A leucine on one of the target's helices was the busiest residue of the site, with side chains from two binder loops gathered around it. The target was a DUF4440 domain-containing protein from Actinomycetota, and the binder was a nanobody. All structures and binding outcomes here were predicted by computation, and none was measured.

Target sequence: MDATAGIHEGNEKFKRAVREADSATPPSLYTRDGKILPPNADAVSGSDSIADFWESFFELGITEARPVTQEVIPMGEYALEVGEFSVFSKDDLVDRGKIMVLWKKEDGVWKMHRDTWNSSVPLPEP

Starting nanobody: QVQLQESGGGLVQPGGSLRLSCAASGRTSPFFADGWFRQAPGKGREFVASIRGDDGSTDYTDSVKGRFTISRDNAKNTMYLQMNNLKPEDTATYYCARGLIFFNLRSEPQYLHWGQGTQVTVSS

Modelled complex:
């Protein structure tokens, strides 16, 4: 499966996990040594920590995530995805921004190796 | 489902003090962040203070620095806002809110749960 198709499949699985509030599946969408690199906090690694990271989103009421891939740069067993995201609680936009995700083909399956994003919402005045 | 409940609002004279409480249901998490916002009549809701669940670090809007202190009791899943040297311009409905440390904690739309609000009135 080429990188573009593999990234699309992975993103569809992630979107479904968010809609279903499923924190058990997301760790399997990352490589064995995959990391979430969130804004404003330390990196998150390991299956239990990745599950807890997404559980915290679901517990607070995030019900939908919309990654939109704009660019895929394949580099053999790696591929770089650049795009945008938005996340919602029901119909309310909570955050929007840019993603840059390094994907890696692991055991024949494209998985997130380094998952990073940052918000496009301007900081409010002090 | 997380529920937040404020208490401790009231009428106080200028220079006085109040302590607001915000009790949360459900589990605690180091990934949660808690905040206080306030809304004066005819104005939008503005950021007052936040506290991070992971390291307890705090942030304040400039107009309350040195007068207000946010704190958290993890055993009770409750946060507090100690308000000292209150001024008439502090008169507002105060809301507690919960979001995630990953979000912009000054940004109102990024807090996903809100209390009902408690009135603070600073008047002679």
């Amino acid at each position: 499966m080429d990188a573009t198709a593999g990234i699309h499949e992975g993103n569809e699985k992630f979107k479904r996990a968010v809609r279903e509030a499923d924190s058990a599946t997301p760790p399997s969408l990352y490589t064995r040594d995959g990391k979430i690199l969130p804004p404003n906090a330390d990196a998150v690694s390991g299956s239990d920590s990745i599950a807890d990271f997404w559980e915290s989103f679901f517990e607070l009421g995030i019900t939908e995530a919309r990654p939109v891939t704009q660019e895929v740069i394949p580099m053999g067993e790696y591929a770089l995805e650049v795009g945008e995201f938005s996340v919602f609680s029901k119909d309310d936009l909570v955050d929007r921004g840019k993603i840059m995700v390094l994907w890696k083909k692991e055991d024949g399956v494209w998985k997130m190796h380094r998952d990073t994003w940052n918000s496009s919402v301007p900081l409010p005045e002090p | 489902q997380v529920q937040l409940q404020e208490s401790g609002g009231g009428l106080v004279q200028p220079g006085g003090s109040l302590r607001l409480s915000c009790a949360a249901s459900g589990r605690t998490s180091p990934f949660f962040a808690d905040g206080w916002f306030r809304q004066a009549p005819g104005k939008g809701r503005e950021f007052v203070a936040s506290i991070r669940g992971d390291d307890g670090s705090t942030d304040y809007t400039d107009s309350v620095k040195g007068r207000f202190t946010i704190s958290r009791d993890n055993a009770k899943n409750t946060m507090y806002l100690q308000m000292n040297n209150l001024k008439p311009e502090d008169t507002a409905t105060y809301y507690c809110a919960r979001g995630l440390i990953f979000f912009n904690l000054r940004s109102e739309p990024q807090y996903l749960h809100w209390g009902q609000g408690t009135q603070v009135t600073v008047s002679s």

Numbering ran sequentially along each chain, without an antibody scheme, and residues not marked as the target's belong to the binder. The leucine was target L60. CDR1 lay along its helix, while CDR3 reached from there to the target's P38–A41 loop, V94 strand and V121–P124 tail. Each mutant was built on and compared with the baseline, the best design so far.

## Mutant 1

In complex with the target, S29->I + L100->Q + S107->D was predicted to be strongly affinity-reducing. Q100 kept the leucine's packing against target S56, F57 and L60 and added a hydrogen bond to that serine. I29 and D107 also gained contact, but F31 left target S56 and Q110 lost its hydrogen bond to target D95. Placing a flexible amide among hydrophobic neighbours may have been costly.

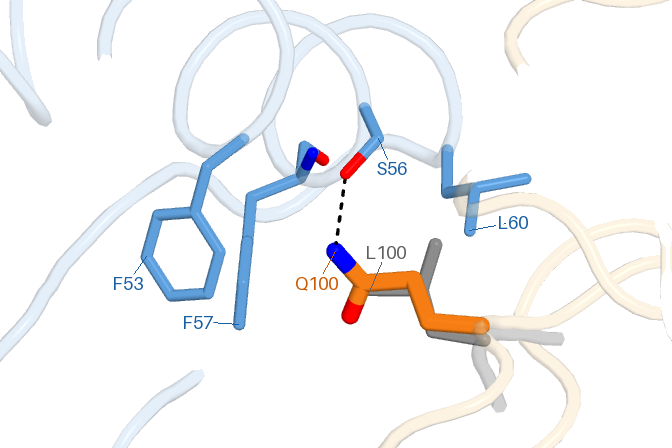
L100->Q, with the old side chain gray, the new one orange, and target F53, S56, F57 and L60 blue. These views use one predicted model apiece and draw its polar contacts as dashes; some don't hold up in repeat predictions, and the text doesn't count them.

## Mutant 2

Put simply, R52->L + P109->V + L112->D made the modelled binder hold on far less tightly. L52 could not replace the arginine's hydrogen bond to the target N40 backbone, and V109 only grazed the surface. D112 gave up the leucine's packing against target L60, I62 and V94, a greasy patch probably ill suited to a carboxylate.

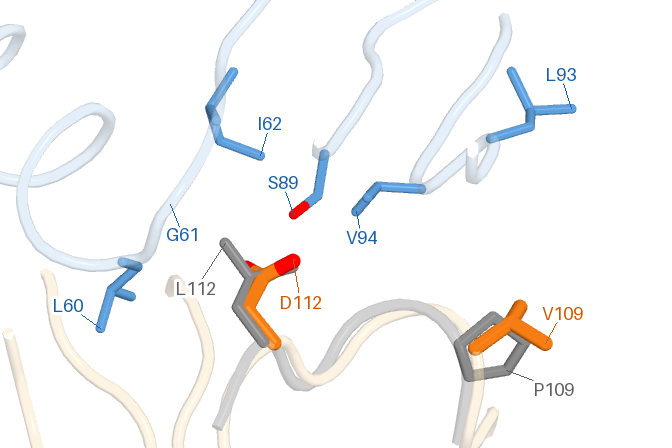
L112->D + P109->V beside target L60, I62, L93 and V94.

## Mutant 3

With N104->W + L112->M, predicted affinity slipped. W104 still rested on target L123, M112 kept the leucine's partners, and F102 and F103 gained packing. The contacts did not explain the decline.

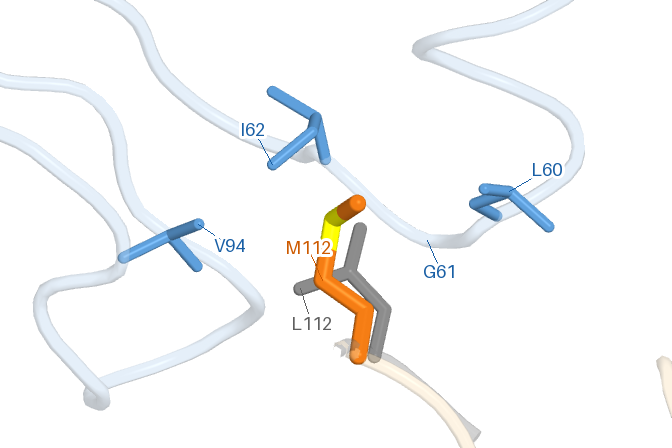
L112->M among target L60, G61, I62 and V94.

## Mutant 4

The binder received L100->F + I101->T + N104->L + L112->W, and the computed outcome was a steep decline. F100, L104 and W112 retained the old contacts, with W112 also reaching target F57. However, T101 and F102 loosened from target A41, and F103 came off target F57 and V94. The added rings may have crowded the middle of CDR3 out of place.

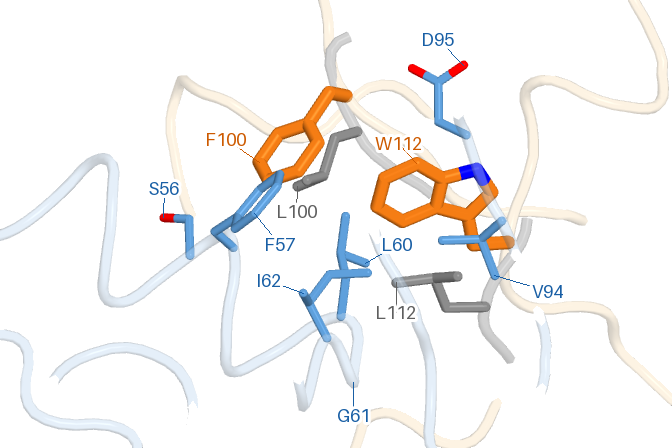
L112->W + L100->F with target S56, F57, L60, I62 and V94.

## Mutant 5

The R27->Y + F31->G + F32->R + L100->I mutant was modelled as severely affinity-reducing. It could not be placed reliably on the target, so its contacts were unknown. The substitutions removed the arginine that had paired with target D52 and E59, along with both CDR1 rings on the helix, perhaps too much support to lose at once.

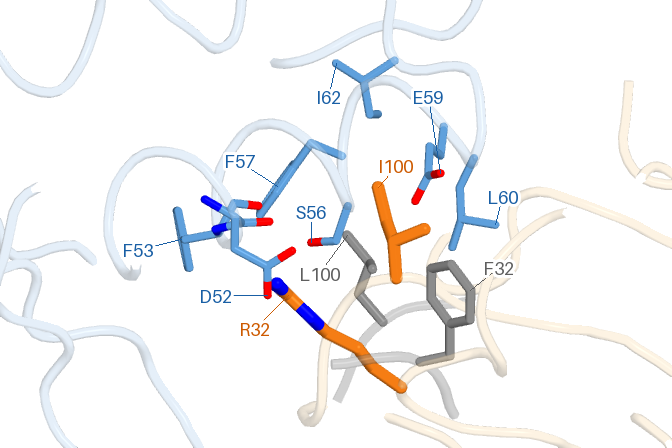
F32->R + L100->I overlaid on the baseline pose, near target S56, F57, E59 and L60.

## Mutant 6

In short, R98->F + I101->T + P109->M + L112->E gave a looser predicted grip. F98 stayed on target L60 and M109 found new packing on target L93, V94 and V121, but T101 drew back from target A41 and CDR1's contacts rearranged. E112 hydrogen-bonded to target S89 while bringing its charge close to target D92, a plausible source of repulsion.

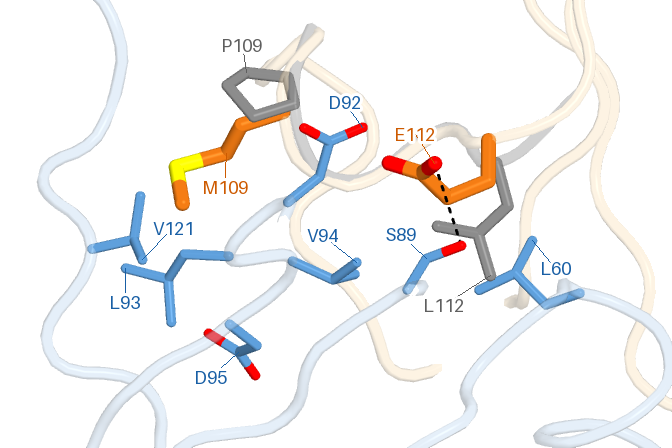
L112->E + P109->M near target L60, S89, D92, V94 and V121.

## Mutant 7

With F102->M + L112->V, predicted affinity climbed, and this mutant became the baseline. M102 kept the backbone hydrogen bond to target N40 and the packing on target P38, F53 and F57, exchanging target A41 for P39. V112 held target L60 and V94, while F103 shifted from target F57 to D95. Slimmer side chains may have seated CDR3 better, though neither substitution could be credited alone.

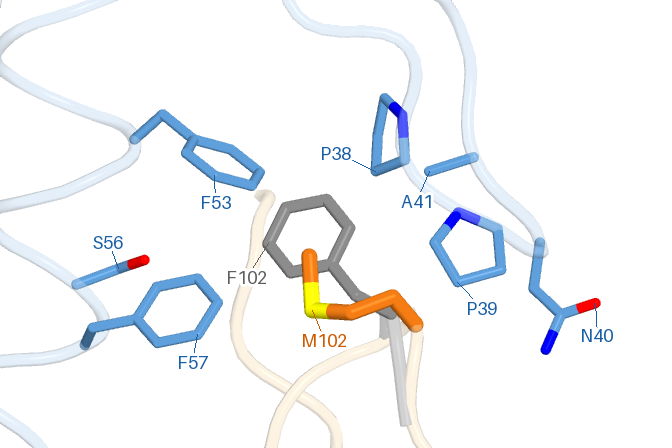
F102->M among target P38, P39, N40, F53 and F57.

## Mutant 8

The next change was Q110->R + V112->F, and modelled binding declined. R110 turned the hydrogen bond with target D95 into a salt bridge, and F112 reached target I62, but M102 lost target P38. Renewed bulk at 112 may have outweighed any benefit from the charge pair.

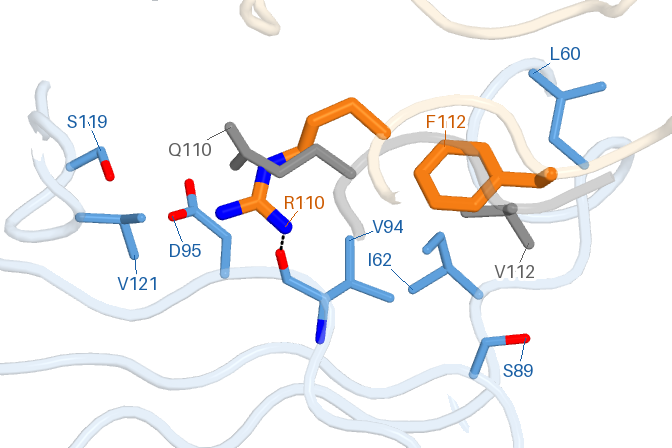
V112->F + Q110->R with target L60, I62, V94 and D95.

## Mutant 9

In the complex, L100->H + M102->T + F103->Y was predicted to be affinity-enhancing, and all three substitutions were carried forward. H100 preserved the leucine's packing and hydrogen-bonded to target S56. Q100 had done likewise in a losing mutant, so that bond alone was no guarantee. T102 released target F57 while Y103 took it up and added a backbone hydrogen bond to target N40. The smaller residue at 102 may have made room for its neighbour's ring.

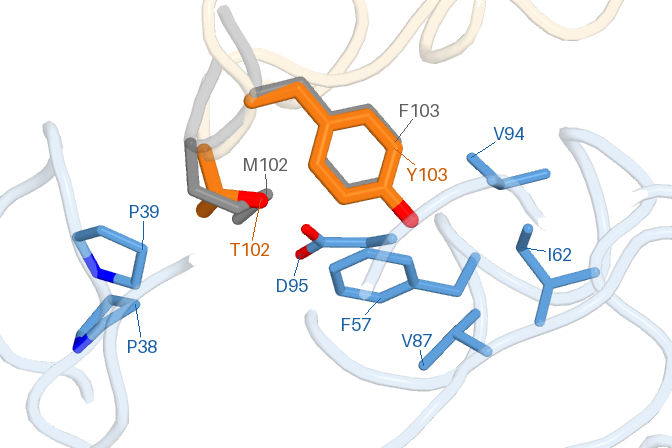
M102->T + F103->Y beside target P38, P39, F57, V94 and D95.

## Mutant 10

Put plainly, T102->R + N104->Q + R106->G + S107->T was expected to make the binder stick much less tightly. No dependable bound arrangement emerged. T102 had nestled against target P38, P39 and F53, where a long, charged arginine would probably fit poorly, and G106 had no side chain to lay on target P124.

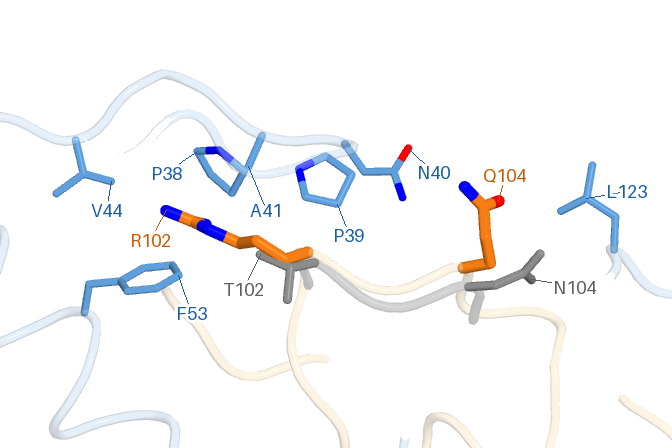
T102->R + N104->Q near target P38, P39, N40, F53 and L123.

## Mutant 11

Where F32->S + T102->S was made, computed affinity fell. F32 had covered target S56, E59 and L60, whereas S32 made no lasting contact. S102 kept the backbone hydrogen bond but, lacking threonine's methyl group, lost target P38 and F53. H100 also came off target L60. Lost nonpolar packing was the likely cost.

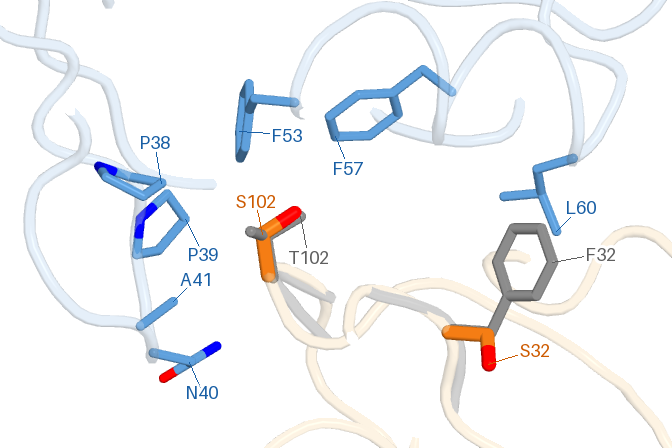
T102->S + F32->S with target P38, P39, F53 and L60.

## Mutant 12

The binder was given N104->E + S107->R + Q110->L, and the predicted result was weaker binding. E104 added a hydrogen bond to target N40, and R107 engaged the target's tail as R106 left it. L110 forfeited the glutamine's hydrogen bonds to target D95 and the target V94 backbone, which may have mattered more than those gains.

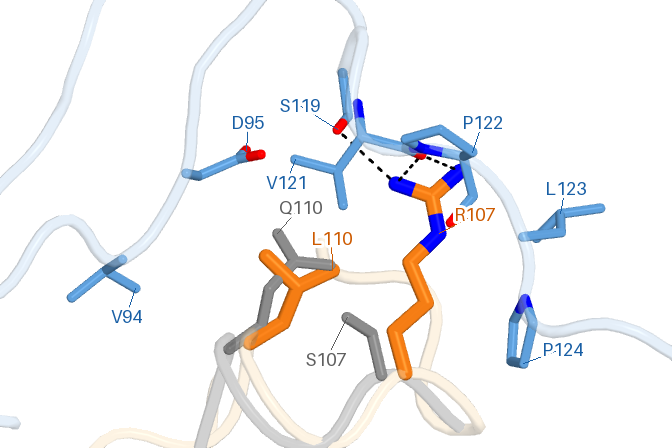
S107->R + Q110->L beside target V94, D95 and V121–P124.

## Mutant 13

The R27->E + T102->N mutant was roughly affinity-neutral in the model, and the baseline stood. E27 lost the arginine's salt bridges, by then with target E55 and E59. N102 exchanged packing on target P38 for F57 and hydrogen-bonded to the target P39 backbone. The effects may have cancelled, or both may have been small.

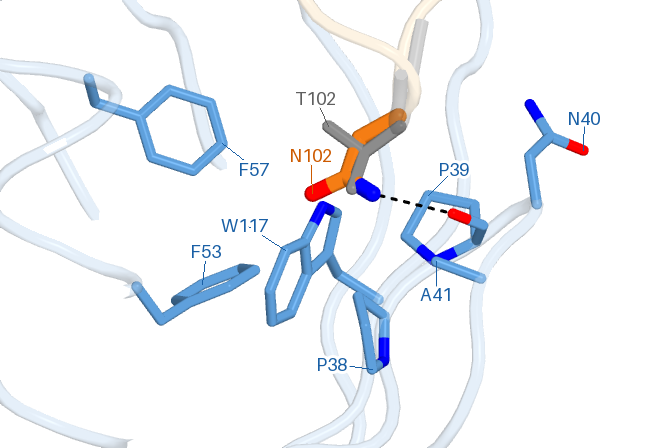
T102->N among target P38, P39, N40, F53 and F57.

## Mutant 14

Simply stated, R52->I + G99->R left the binder with a far weaker predicted hold. R99 only brushed target L60, as the glycine had, while I52 lost the hydrogen bond to the target N40 backbone. Together with mutant 2, this suggested that R52 mattered, although replacing a glycine could also have strained CDR3.

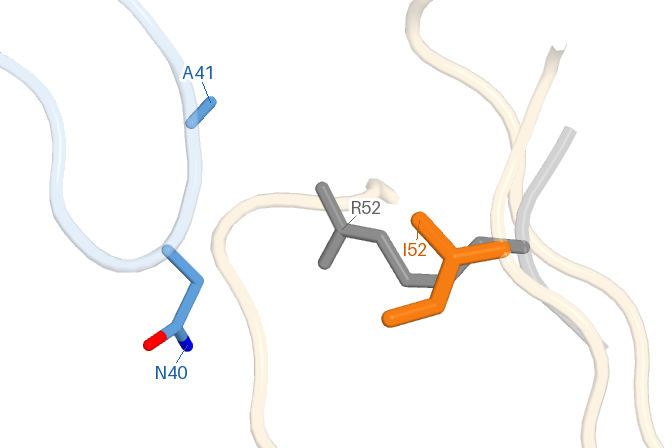
R52->I opposite target N40 and A41.

## Mutant 15

With H100->L + T102->F, predicted affinity dropped sharply. Both substitutions restored starting residues. L100 lost the hydrogen bond and packing with target S56, and although F102 gained target A41, Y103 came off target F57. This fitted the idea that a ring at 102 competed for space with the tyrosine.

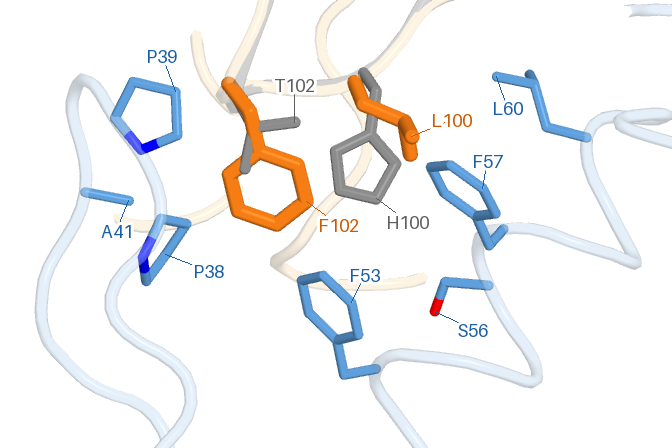
T102->F + H100->L with target P38, A41, F53, S56, F57 and L60.

## Mutant 16

The change was S29->N + F31->G + R106->F + S107->A, and the computed outcome was an improvement, making this the baseline. Where S29 had only skimmed target S56, N29 packed against it and hydrogen-bonded to target E59. G31 surrendered the ring's helix contacts, F106 stayed on target P124, and A107 remained peripheral. The new hydrogen bond or a favorable ring-on-proline contact may have helped, but neither was isolated.

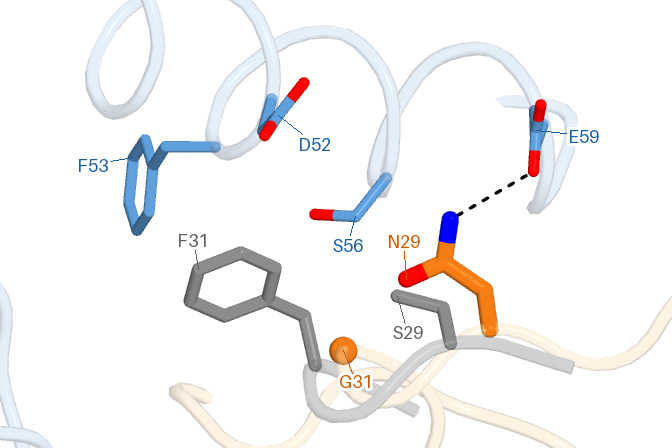
F31->G + S29->N along target D52, F53, S56 and E59.

## Mutant 17

In complex with the target, I101->M + Y103->S was predicted to be heavily affinity-reducing. M101 lost an already faint contact with target N40 and A41. S103 lost the packing on target F57, V94 and D95 and the backbone hydrogen bond to target N40. Removing the ring that spanned the target's helix and strand seemed the likelier cause.

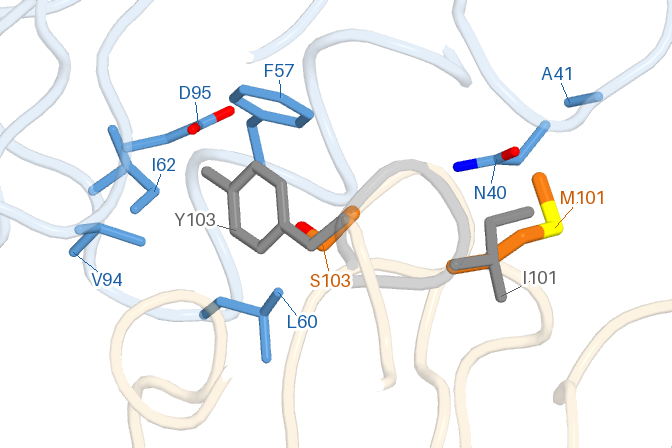
Y103->S + I101->M near target N40, A41, F57, V94 and D95.

## The resulting design

Mutant 16 was the best overall, with far better predicted binding than the start. It combined the substitutions retained from mutants 7, 9 and 16: S29->N + F31->G + L100->H + F102->T + F103->Y + R106->F + S107->A + L112->V.

Final nanobody: QVQLQESGGGLVQPGGSLRLSCAASGRTNPGFADGWFRQAPGKGREFVASIRGDDGSTDYTDSVKGRFTISRDNAKNTMYLQMNNLKPEDTATYYCARGHITYNLFAEPQYVHWGQGTQVTVSS

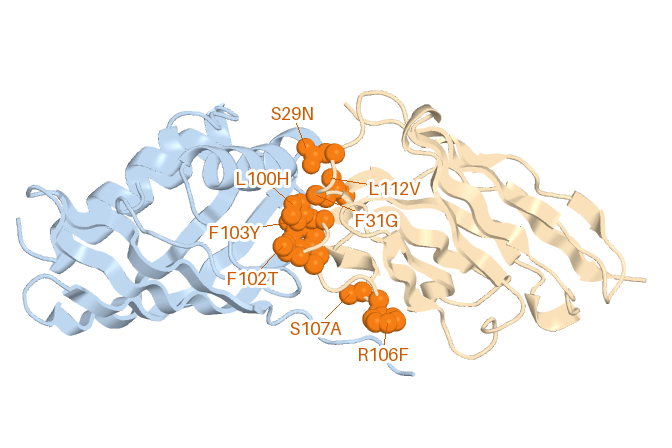
The whole final complex, with the target pale blue, the binder pale orange, and side chains that differ from the start as orange spheres.

## What the target wanted

Every mutant carried several substitutions, so preferences at single positions remained inferences. In the core, the predictions favored histidine at 100 against target S56, F57 and L60, a compact residue such as threonine at 102 against target P38, P39 and F53, and an aromatic at 103 spanning target F57 and V94. Around target L60, they favored a ring at 32 and a small hydrophobic residue at 112, alongside R98 and H113.

The favored design also held target N40 through R52 and the backbones of 102 and 103, and hydrogen-bonded to target V94 and D95 through Q110. At the edges, R27 and N29 met target E59 and F106 lay on target P124, while the ring at 31 proved dispensable in that setting.

The predictions went against designs with acidic or bulky residues at 112, arginine or a restored ring at 102, serine at 32, 102 or 103, or aliphatic replacements for R52 and Q110. Extra contacts alone did not reliably improve predicted binding.